Researcher: The surface this nanobody covers takes in a helical stretch of the target and the strands and loops beside it. The target is a polyketide cyclase/dehydrase/lipid transport protein from Solirubrobacter.

The target sequence is: MPSFSHSIDVSKPPSEVFPWLLEEDKVPQWTSDLERYDVDGPLGTGTTVTQKLTLAGGLALAMEIVQYDPPRGAATAFETNGVKVESAYVLDGGDAGTRLTQTMEAKASGFTAKMLIPIVQGRLETKLKADLERLKTLLEG

The starting nanobody is: QLQLVESGGGLVQAGGSMRLSCAASRNLYDIIMGWHRQAPGKQRELVAKIIDDYTAYADSVKGRFTISRDNTKNTVYLQMNSLKVEDTAVYYCAAYYLFNNLEYWGQGTQVTVSS

Here is the predicted structure of the unmutated complex.
């Protein structure tokens, strides 16, 4: 079961919402604390995405797209401080609108990292929820 | 860039107390703060770390040292009680970013415990 789930309802069809989730020129428009967002090649399963965070002195965080099923779903994964995080998007709906659900699961890869799981989850939940609400505003504006 | 400034070191008699401070140039929300020390001829070792309500201590300092923080001042503290000669070291403040594996270090402050 995912450790986090948040949904927004957007008055646009899934085909209009989906490009905003992973596309290089769109993600920075709604994602907080992001200086750069580089997609390494065509979007698809196995594609690496590099994020340059504004607060980290330029260190890039690598993510991998582990599922790519436009316009209905996608998932990414990354690891930090021994905690592996997987996040997924599911888009339900049609011409009248989309229910976009983001889920996230965090797992420790070692004993010391287990202490960090609740903190990583809490921080990511707060950020992801705020970012999704920002995406809703952007798409409906 | 994150900057860390330690203060509070110096000379103290064995059995005494000392409080170290580390001021950060930004808020501590996504940062694991810690203290390390390096005694002459030894490797740098973790002393204590803190994020939110979670703390951890080296066995050698448990019960004698306390790490705490004041988020309104972006400052972390190490209260050192019942000091021993073997606590003599340069003490470094360290910051570890939760989401990108970056780490930053202060310049260190000398603590000398005399018998």
């Amino acid at each position: 079961m995912p450790s986090f789930s948040h949904s927004i309802d957007v008055s646009k069809p899934p085909s209009e919402v989906f490009p905003w989730l992973l596309e290089e020129d769109k993600v920075p428009q709604w994602t907080s604390d992001l200086e750069r967002y580089d997609v390494d090649g065509p979007l698809g399963t196995g594609t690496t995405v590099t994020q340059k965070l504004t607060l980290a002195g330029g260190l890039a965080l690598a993510m991998e797209i582990v599922q790519y099923d436009p316009p209905r779903g996608a998932a990414t994964a990354f690891e930090t401080n021994g905690v592996k995080v997987e996040s997924a998007y599911v888009l339900d709906g049609g011409d009248a609108g989309t229910r976009l659900t983001q889920t996230m699961e965090a797992k420790a890869s070692g004993f010391t990292a287990k202490m960090l799981i609740p903190i990583v989850q809490g921080r990511l939940e707060t950020k992801l929820k705020a970012d999704l609400e920002r995406l809703k505003t952007l798409l409906e504006g | 860039q994150l900057q860390l400034v330690e203060s509070g070191g110096g000379l103290v008699q064995a059995g005494g107390s000392m409080r170290l401070s580390c001021a950060a140039s930004r808020n501590l929300y996504d940062i694991i703060m810690g203290w390390h020390r390096q005694a002459p001829g030894k490797q740098r070792e973790l002393v204590a770390k803190i994020i939110d309500d979670y703390t951890a201590y080296a066995d050698s300092v448990k019960g004698r040292f306390t790490i705490s923080r004041d988020n309104t001042k972006n400052t972390v503290y190490l209260q050192m009680n019942s000091l021993k000669v073997e606590d003599t070291a340069v003490y470094y403040c360290a910051a570890y970013y939760l989401f990108n594996n970056l780490e930053y270090w202060g310049q260190g402050t000398q603590v000398t415990v005399s018998s």

How do they meet?

Modeller: Structures and effects on binding are all computational judgements here, not measurements. Numbering runs sequentially along each chain, with no antibody scheme. The binder's CDR1 and CDR2 loops face the target's helical residues L116, I119 and R123. CDR3 spans from target V120 and L124 to strand residue T80 and loop residues A56, L59 and N81. Each mutant is compared with the parent sequence, meaning the best design so far.

Researcher: Does Y29G with F99Y weaken or strengthen the association?

Modeller: It is predicted to weaken it greatly. In the parent sequence, Y29 in CDR1 rests against target R123 and makes a backbone hydrogen bond to it, while F99 in CDR3 sits among target T80, V120, R123 and L124. The mutant has no reliable placement on the target, and neither replacement can be blamed alone.

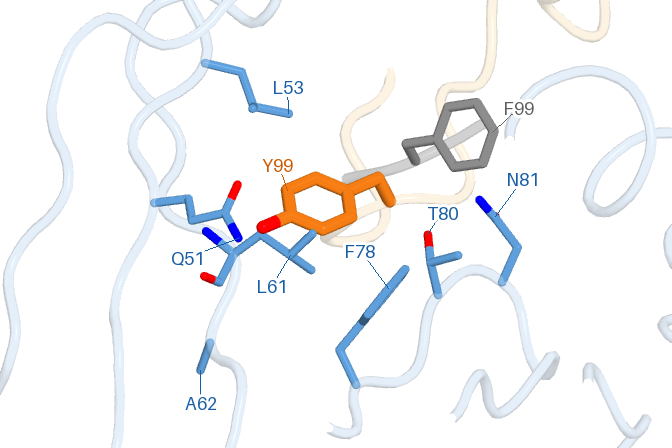
F99Y overlaid on the parent pose, with the old side chain gray, the new one orange and target residues, including L61, F78 and T80, blue. Each close-up shows one of several predicted models, with close polar atoms joined by dashes; some don't hold up in repeat predictions, and the text doesn't count them.

Researcher: Does L98F damage the interface?

Modeller: Yes, predicted binding suffers. L98 in CDR3 touches target V120, and its backbone hydrogen-bonds to target T80 and N81. A bulky ring may disturb that arrangement, though the mutant's position is too uncertain to show it.

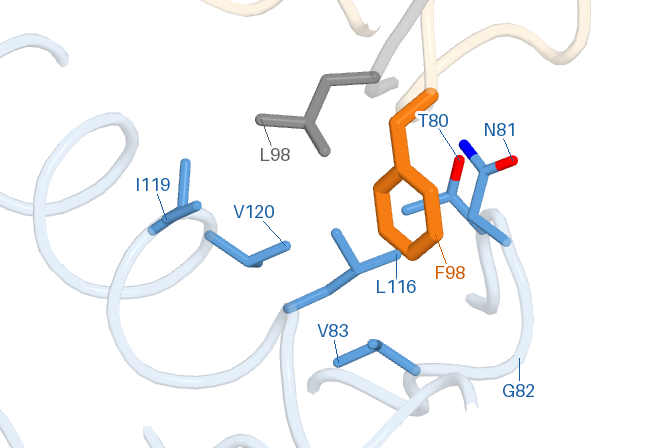
L98F overlaid on the parent pose, near target T80, N81 and V120.

Researcher: Do D30I and Y54K together make a better or a worse binder?

Modeller: A far worse one, by prediction, with no dependable pose. D30 in CDR1 loses the charge for its salt bridge to target R123, and Y54 in CDR2 loses the ring that lies against target I119. Either loss could be responsible.

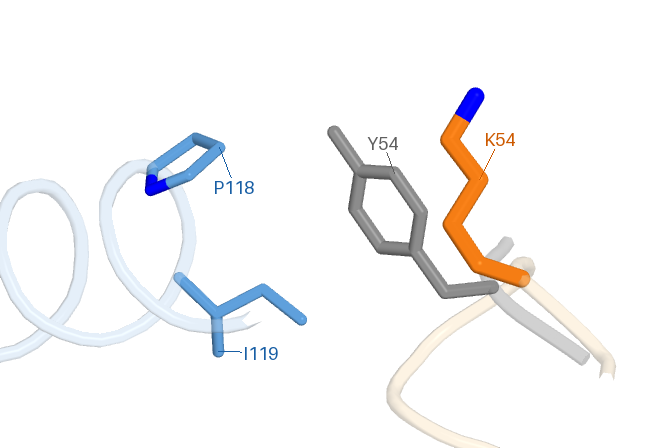
Y54K overlaid on the parent pose, beside target P118 and I119.

Researcher: Is the L98S mutant stronger or weaker than the parent sequence?

Modeller: Weaker, in the prediction, and its placement is unclear. Serine is small and polar, a poor partner for target V120. Since phenylalanine also loses ground, a medium-sized hydrophobic side chain seems to suit this position.

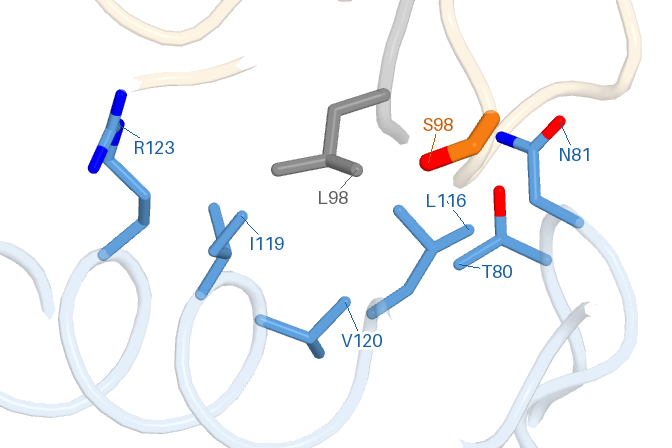
L98S overlaid on the parent pose, near target T80, N81 and V120.

Researcher: What is the verdict on D52Y with F99L?

Modeller: Very unfavourable; computed binding drops sharply and no clear pose emerges. D52 in CDR2 forms another salt bridge to target R123, which tyrosine cannot do. Leucine offers less surface than F99 to target V120 and L124. This pair cannot separate the two effects.

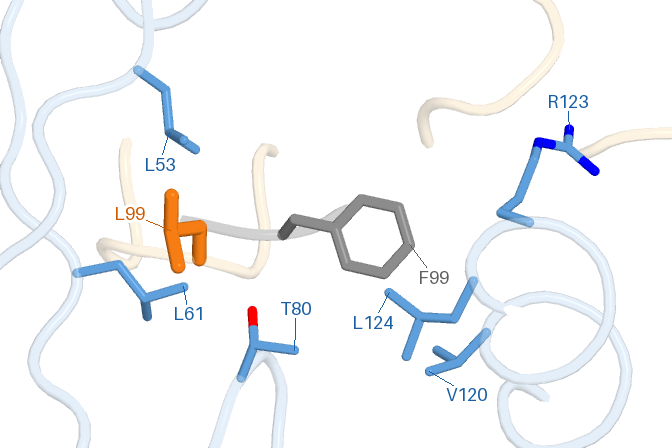
F99L overlaid on the parent pose, among target T80, V120, R123 and L124.

Researcher: Does F99W weaken or strengthen the association?

Modeller: It strengthens the predicted association and is carried forward. Tryptophan keeps the contacts with target V120, R123 and L124, reaches target F78, and makes a backbone hydrogen bond to target T80 in place of packing there. The larger ring probably fills the space between helix and strand more fully. Elsewhere, binder Y54 gains contact with target P118, while binder Y29 loses its backbone bond to target R123.

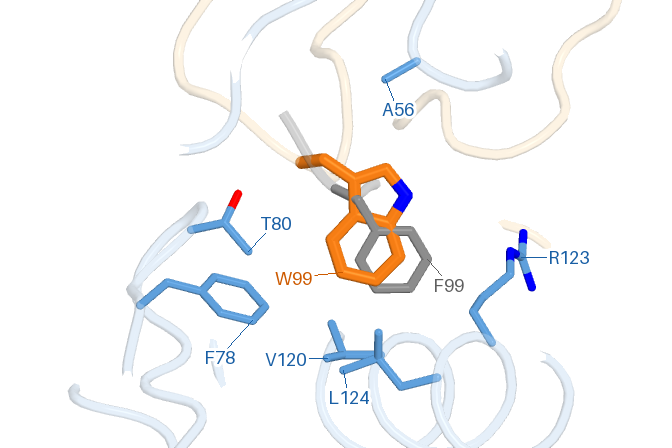
F99W among target F78, T80, V120, R123 and L124.

Researcher: Does combining I51A and N100G damage the interface?

Modeller: No, it is expected to benefit binding, and both join the parent sequence. I51 in CDR2 leans on target I119, whereas alanine only grazes the helix, and binder D52 now lies against I119. In CDR3, glycine keeps the backbone bond to target T80 but gives up asparagine's contacts with target L59 and N81. Binder L98 also loses touch with target V120. The contacts, mostly losses, do not explain the gain, and neither replacement can take sole credit.

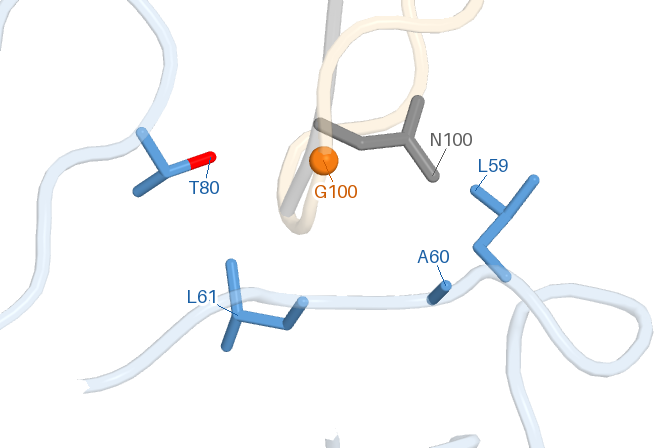
N100G beside target L59, A60, L61 and T80.

Researcher: Does D52Y alone make a better or a worse binder?

Modeller: A far worse one, as modelled, without a trustworthy pose. Aspartate both touches target I119 and pairs with target R123. Tyrosine removes the charge and adds bulk, which appears damaging even without F99L.

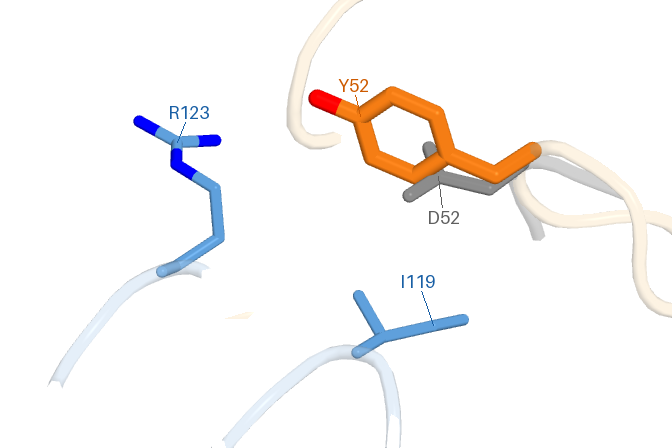
D52Y beside target I119 and R123.

Researcher: Which describes Y97L, stronger than the parent sequence or weaker?

Modeller: Much weaker, by prediction. Y97 in CDR3 rests on target A56 and makes a backbone hydrogen bond to target N81. Leucine's branched side chain may fit this loop surface poorly, but the mutant cannot be placed well enough to tell.

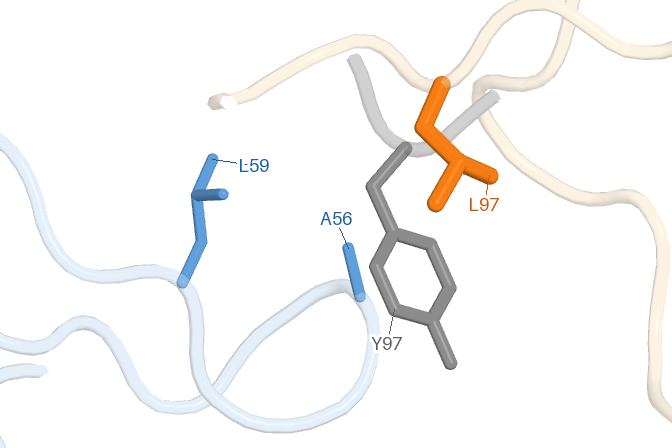
Y97L near target A56 and L59.

Researcher: What verdict would you give Y97M?

Modeller: Neutral; computed binding is about level, and Y97 stays. Methionine preserves the backbone bond to target N81 and lies against target L59 instead of A56. A ring therefore seems unnecessary, and a flexible, unbranched chain may find a fit that leucine cannot.

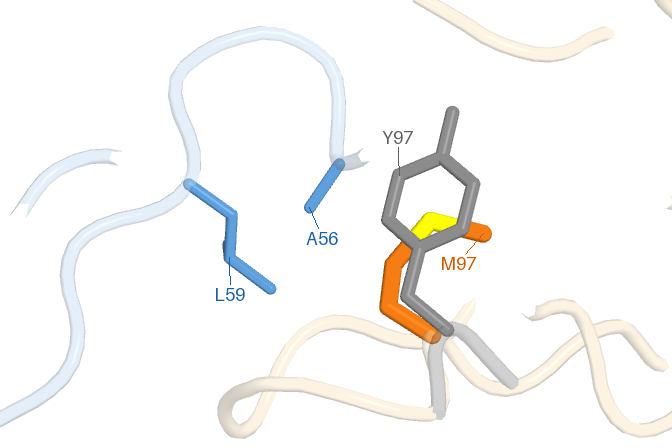
Y97M near target A56 and L59.

Researcher: Does Y54N weaken or strengthen the association?

Modeller: It weakens the modelled association severely, leaving the pose unresolved. Y54 covers target P118 and I119, and aromatic rings pack well against proline. A short, polar amide probably cannot cover that nonpolar patch.

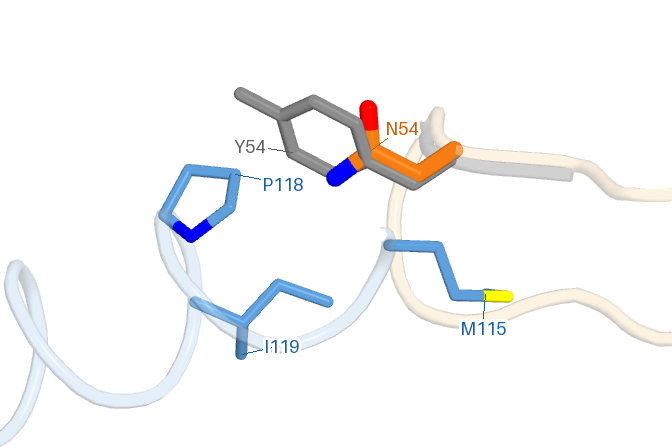
Y54N overlaid on the parent pose, beside target M115, P118 and I119.

Researcher: Can you tell whether L98N damages the interface?

Modeller: Yes, predicted binding suffers badly. The pose shifts, and residue 98 trades its bonds to target T80 and N81 for bonds to the backbone of target G58 and A60. Binder D30, L46 and A51 gain contacts with target A56, F111 and I119, respectively. However, binder Y29 and W99 stop packing against target R123, and binder Y97 loses its bond to target N81. Leucine may help hold CDR3 in an alignment for which the new contacts are a poor substitute.

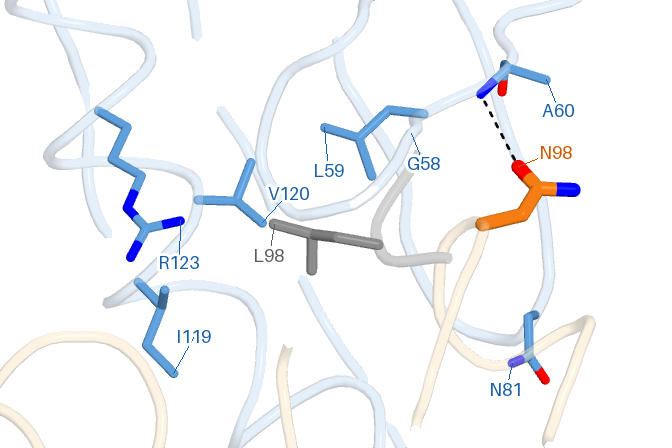
L98N with target G58, A60, N81 and V120.

Researcher: Does Y54S make a better or a worse binder?

Modeller: A far worse one is predicted, with no settled placement. Serine retains a hydroxyl but has no ring to lay over target P118 and I119. Together with Y54N, this suggests that tyrosine's broad face is what matters.

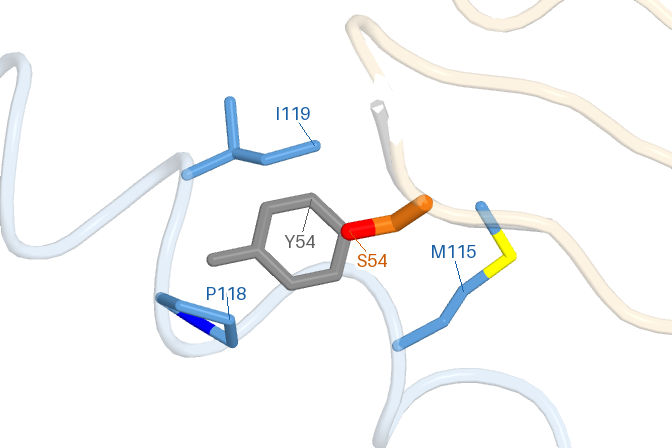
Y54S overlaid on the parent pose, beside target M115, P118 and I119.

Researcher: Is D52E stronger or weaker than the parent sequence?

Modeller: Much weaker in the computation, and the pose is uncertain. Glutamate keeps the negative charge but is one methylene longer. Charge alone is apparently insufficient: aspartate's short reach may be what lets it pair with target R123 while fitting against I119.

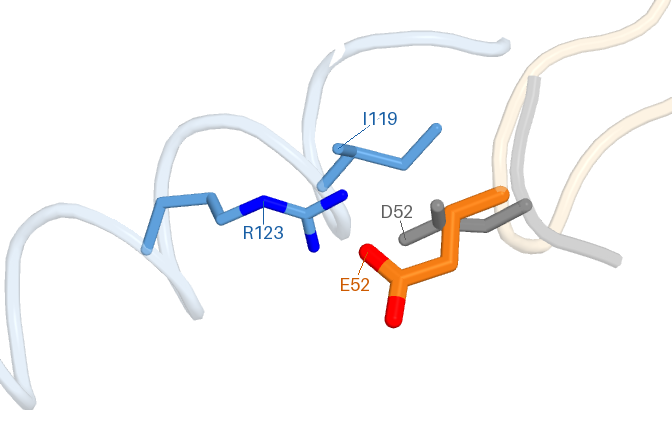
D52E overlaid on the parent pose, beside target I119 and R123.

Researcher: What is your verdict on D52L?

Modeller: Strongly unfavourable; expected binding falls, with no reliable pose. Leucine is close to aspartate in shape and could suit target I119, but it cannot form the salt bridge to target R123. With tyrosine and glutamate also faring poorly, the position seems to need both charge and compactness.

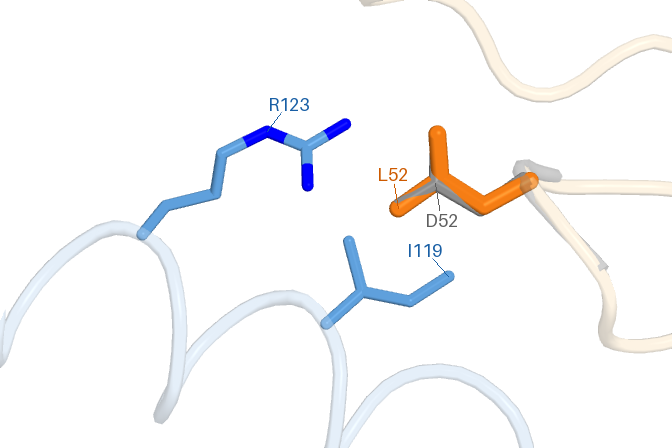
D52L overlaid on the parent pose, beside target I119 and R123.

Researcher: Does Y96K weaken or strengthen the association?

Modeller: It strengthens it, by prediction, and enters the parent sequence. Y96 in CDR3 hardly reaches target N81, whereas lysine lies against it and forms a hydrogen bond. A flexible chain ending in a donor plausibly suits this polar loop residue better than a rigid ring.

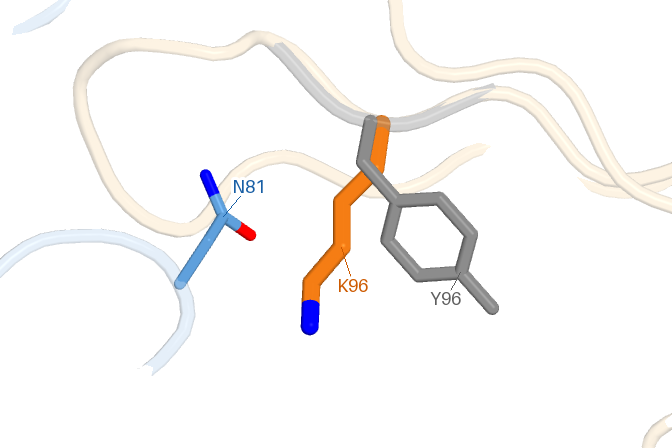
Y96K beside target N81.

Researcher: Does G100Y damage the interface?

Modeller: Yes, modelled binding suffers greatly. Tyrosine touches target A56, L59, A60 and L61 and hydrogen-bonds to the backbone of L59. But glycine's backbone bond to target T80 disappears, and binder W99 loses a contact it has with target L53 in the parent sequence. The added bulk may unseat CDR3, costing more than the new packing returns.

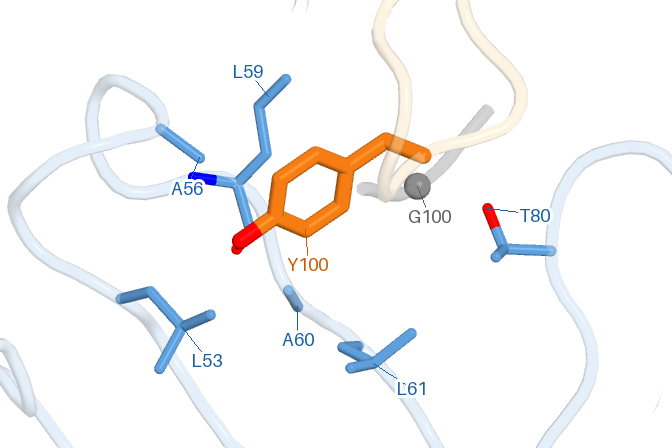
G100Y among target L53, A56, L59, L61 and T80.

Researcher: Does Y29F make a better or a worse binder?

Modeller: Neither; predicted binding stays comparable, so Y29 remains. In the parent sequence, tyrosine both lies against target R123 and hydrogen-bonds to it. Phenylalanine keeps only the packing, which suggests the hydroxyl adds little.

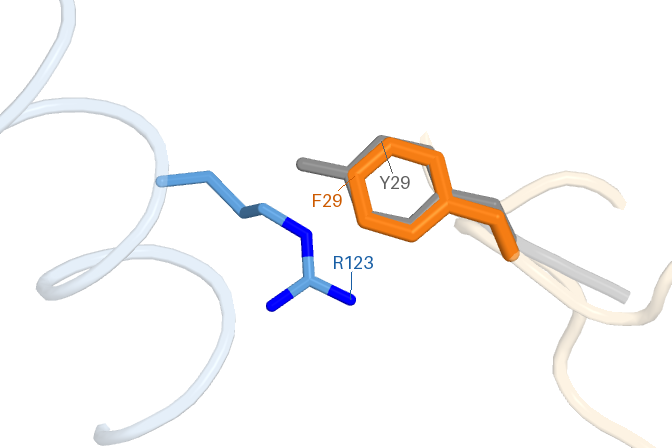
Y29F beside target R123.

Researcher: Which design ranks best overall?

Modeller: The one carrying I51A, Y96K, F99W and N100G. It is predicted to bind far better than the start, with moderate confidence in its modelled interface.

Its sequence is: QLQLVESGGGLVQAGGSMRLSCAASRNLYDIIMGWHRQAPGKQRELVAKIADDYTAYADSVKGRFTISRDNTKNTVYLQMNSLKVEDTAVYYCAAKYLWGNLEYWGQGTQVTVSS

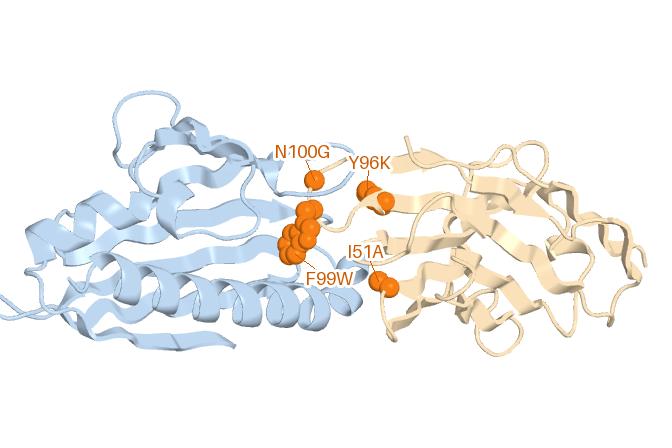
The whole final complex, with the target pale blue, the binder pale orange and side chains that differ from the start as orange spheres.

Researcher: What does this target want from a binder?

Modeller: The predictions favour surrounding target R123 with an aromatic ring at binder position 29 and aspartates at 30 and 52, although D30 is never changed alone. They favour tyrosine at 54 over target P118 and I119, and tryptophan at 99 between the helix and strands. Around target T80 and N81, they favour CDR3 backbone hydrogen bonds, with lysine at 96, tyrosine or methionine at 97 and leucine at 98. Alanine at 51 and glycine at 100 are favoured as a pair.

They argue against lengthening or neutralising binder D52, small polar residues at 54, leucine at 97, phenylalanine or small polar residues at 98, and a bulky ring at 100. New contacts appear to be a poor trade when they displace the backbone bonds to target T80 and N81.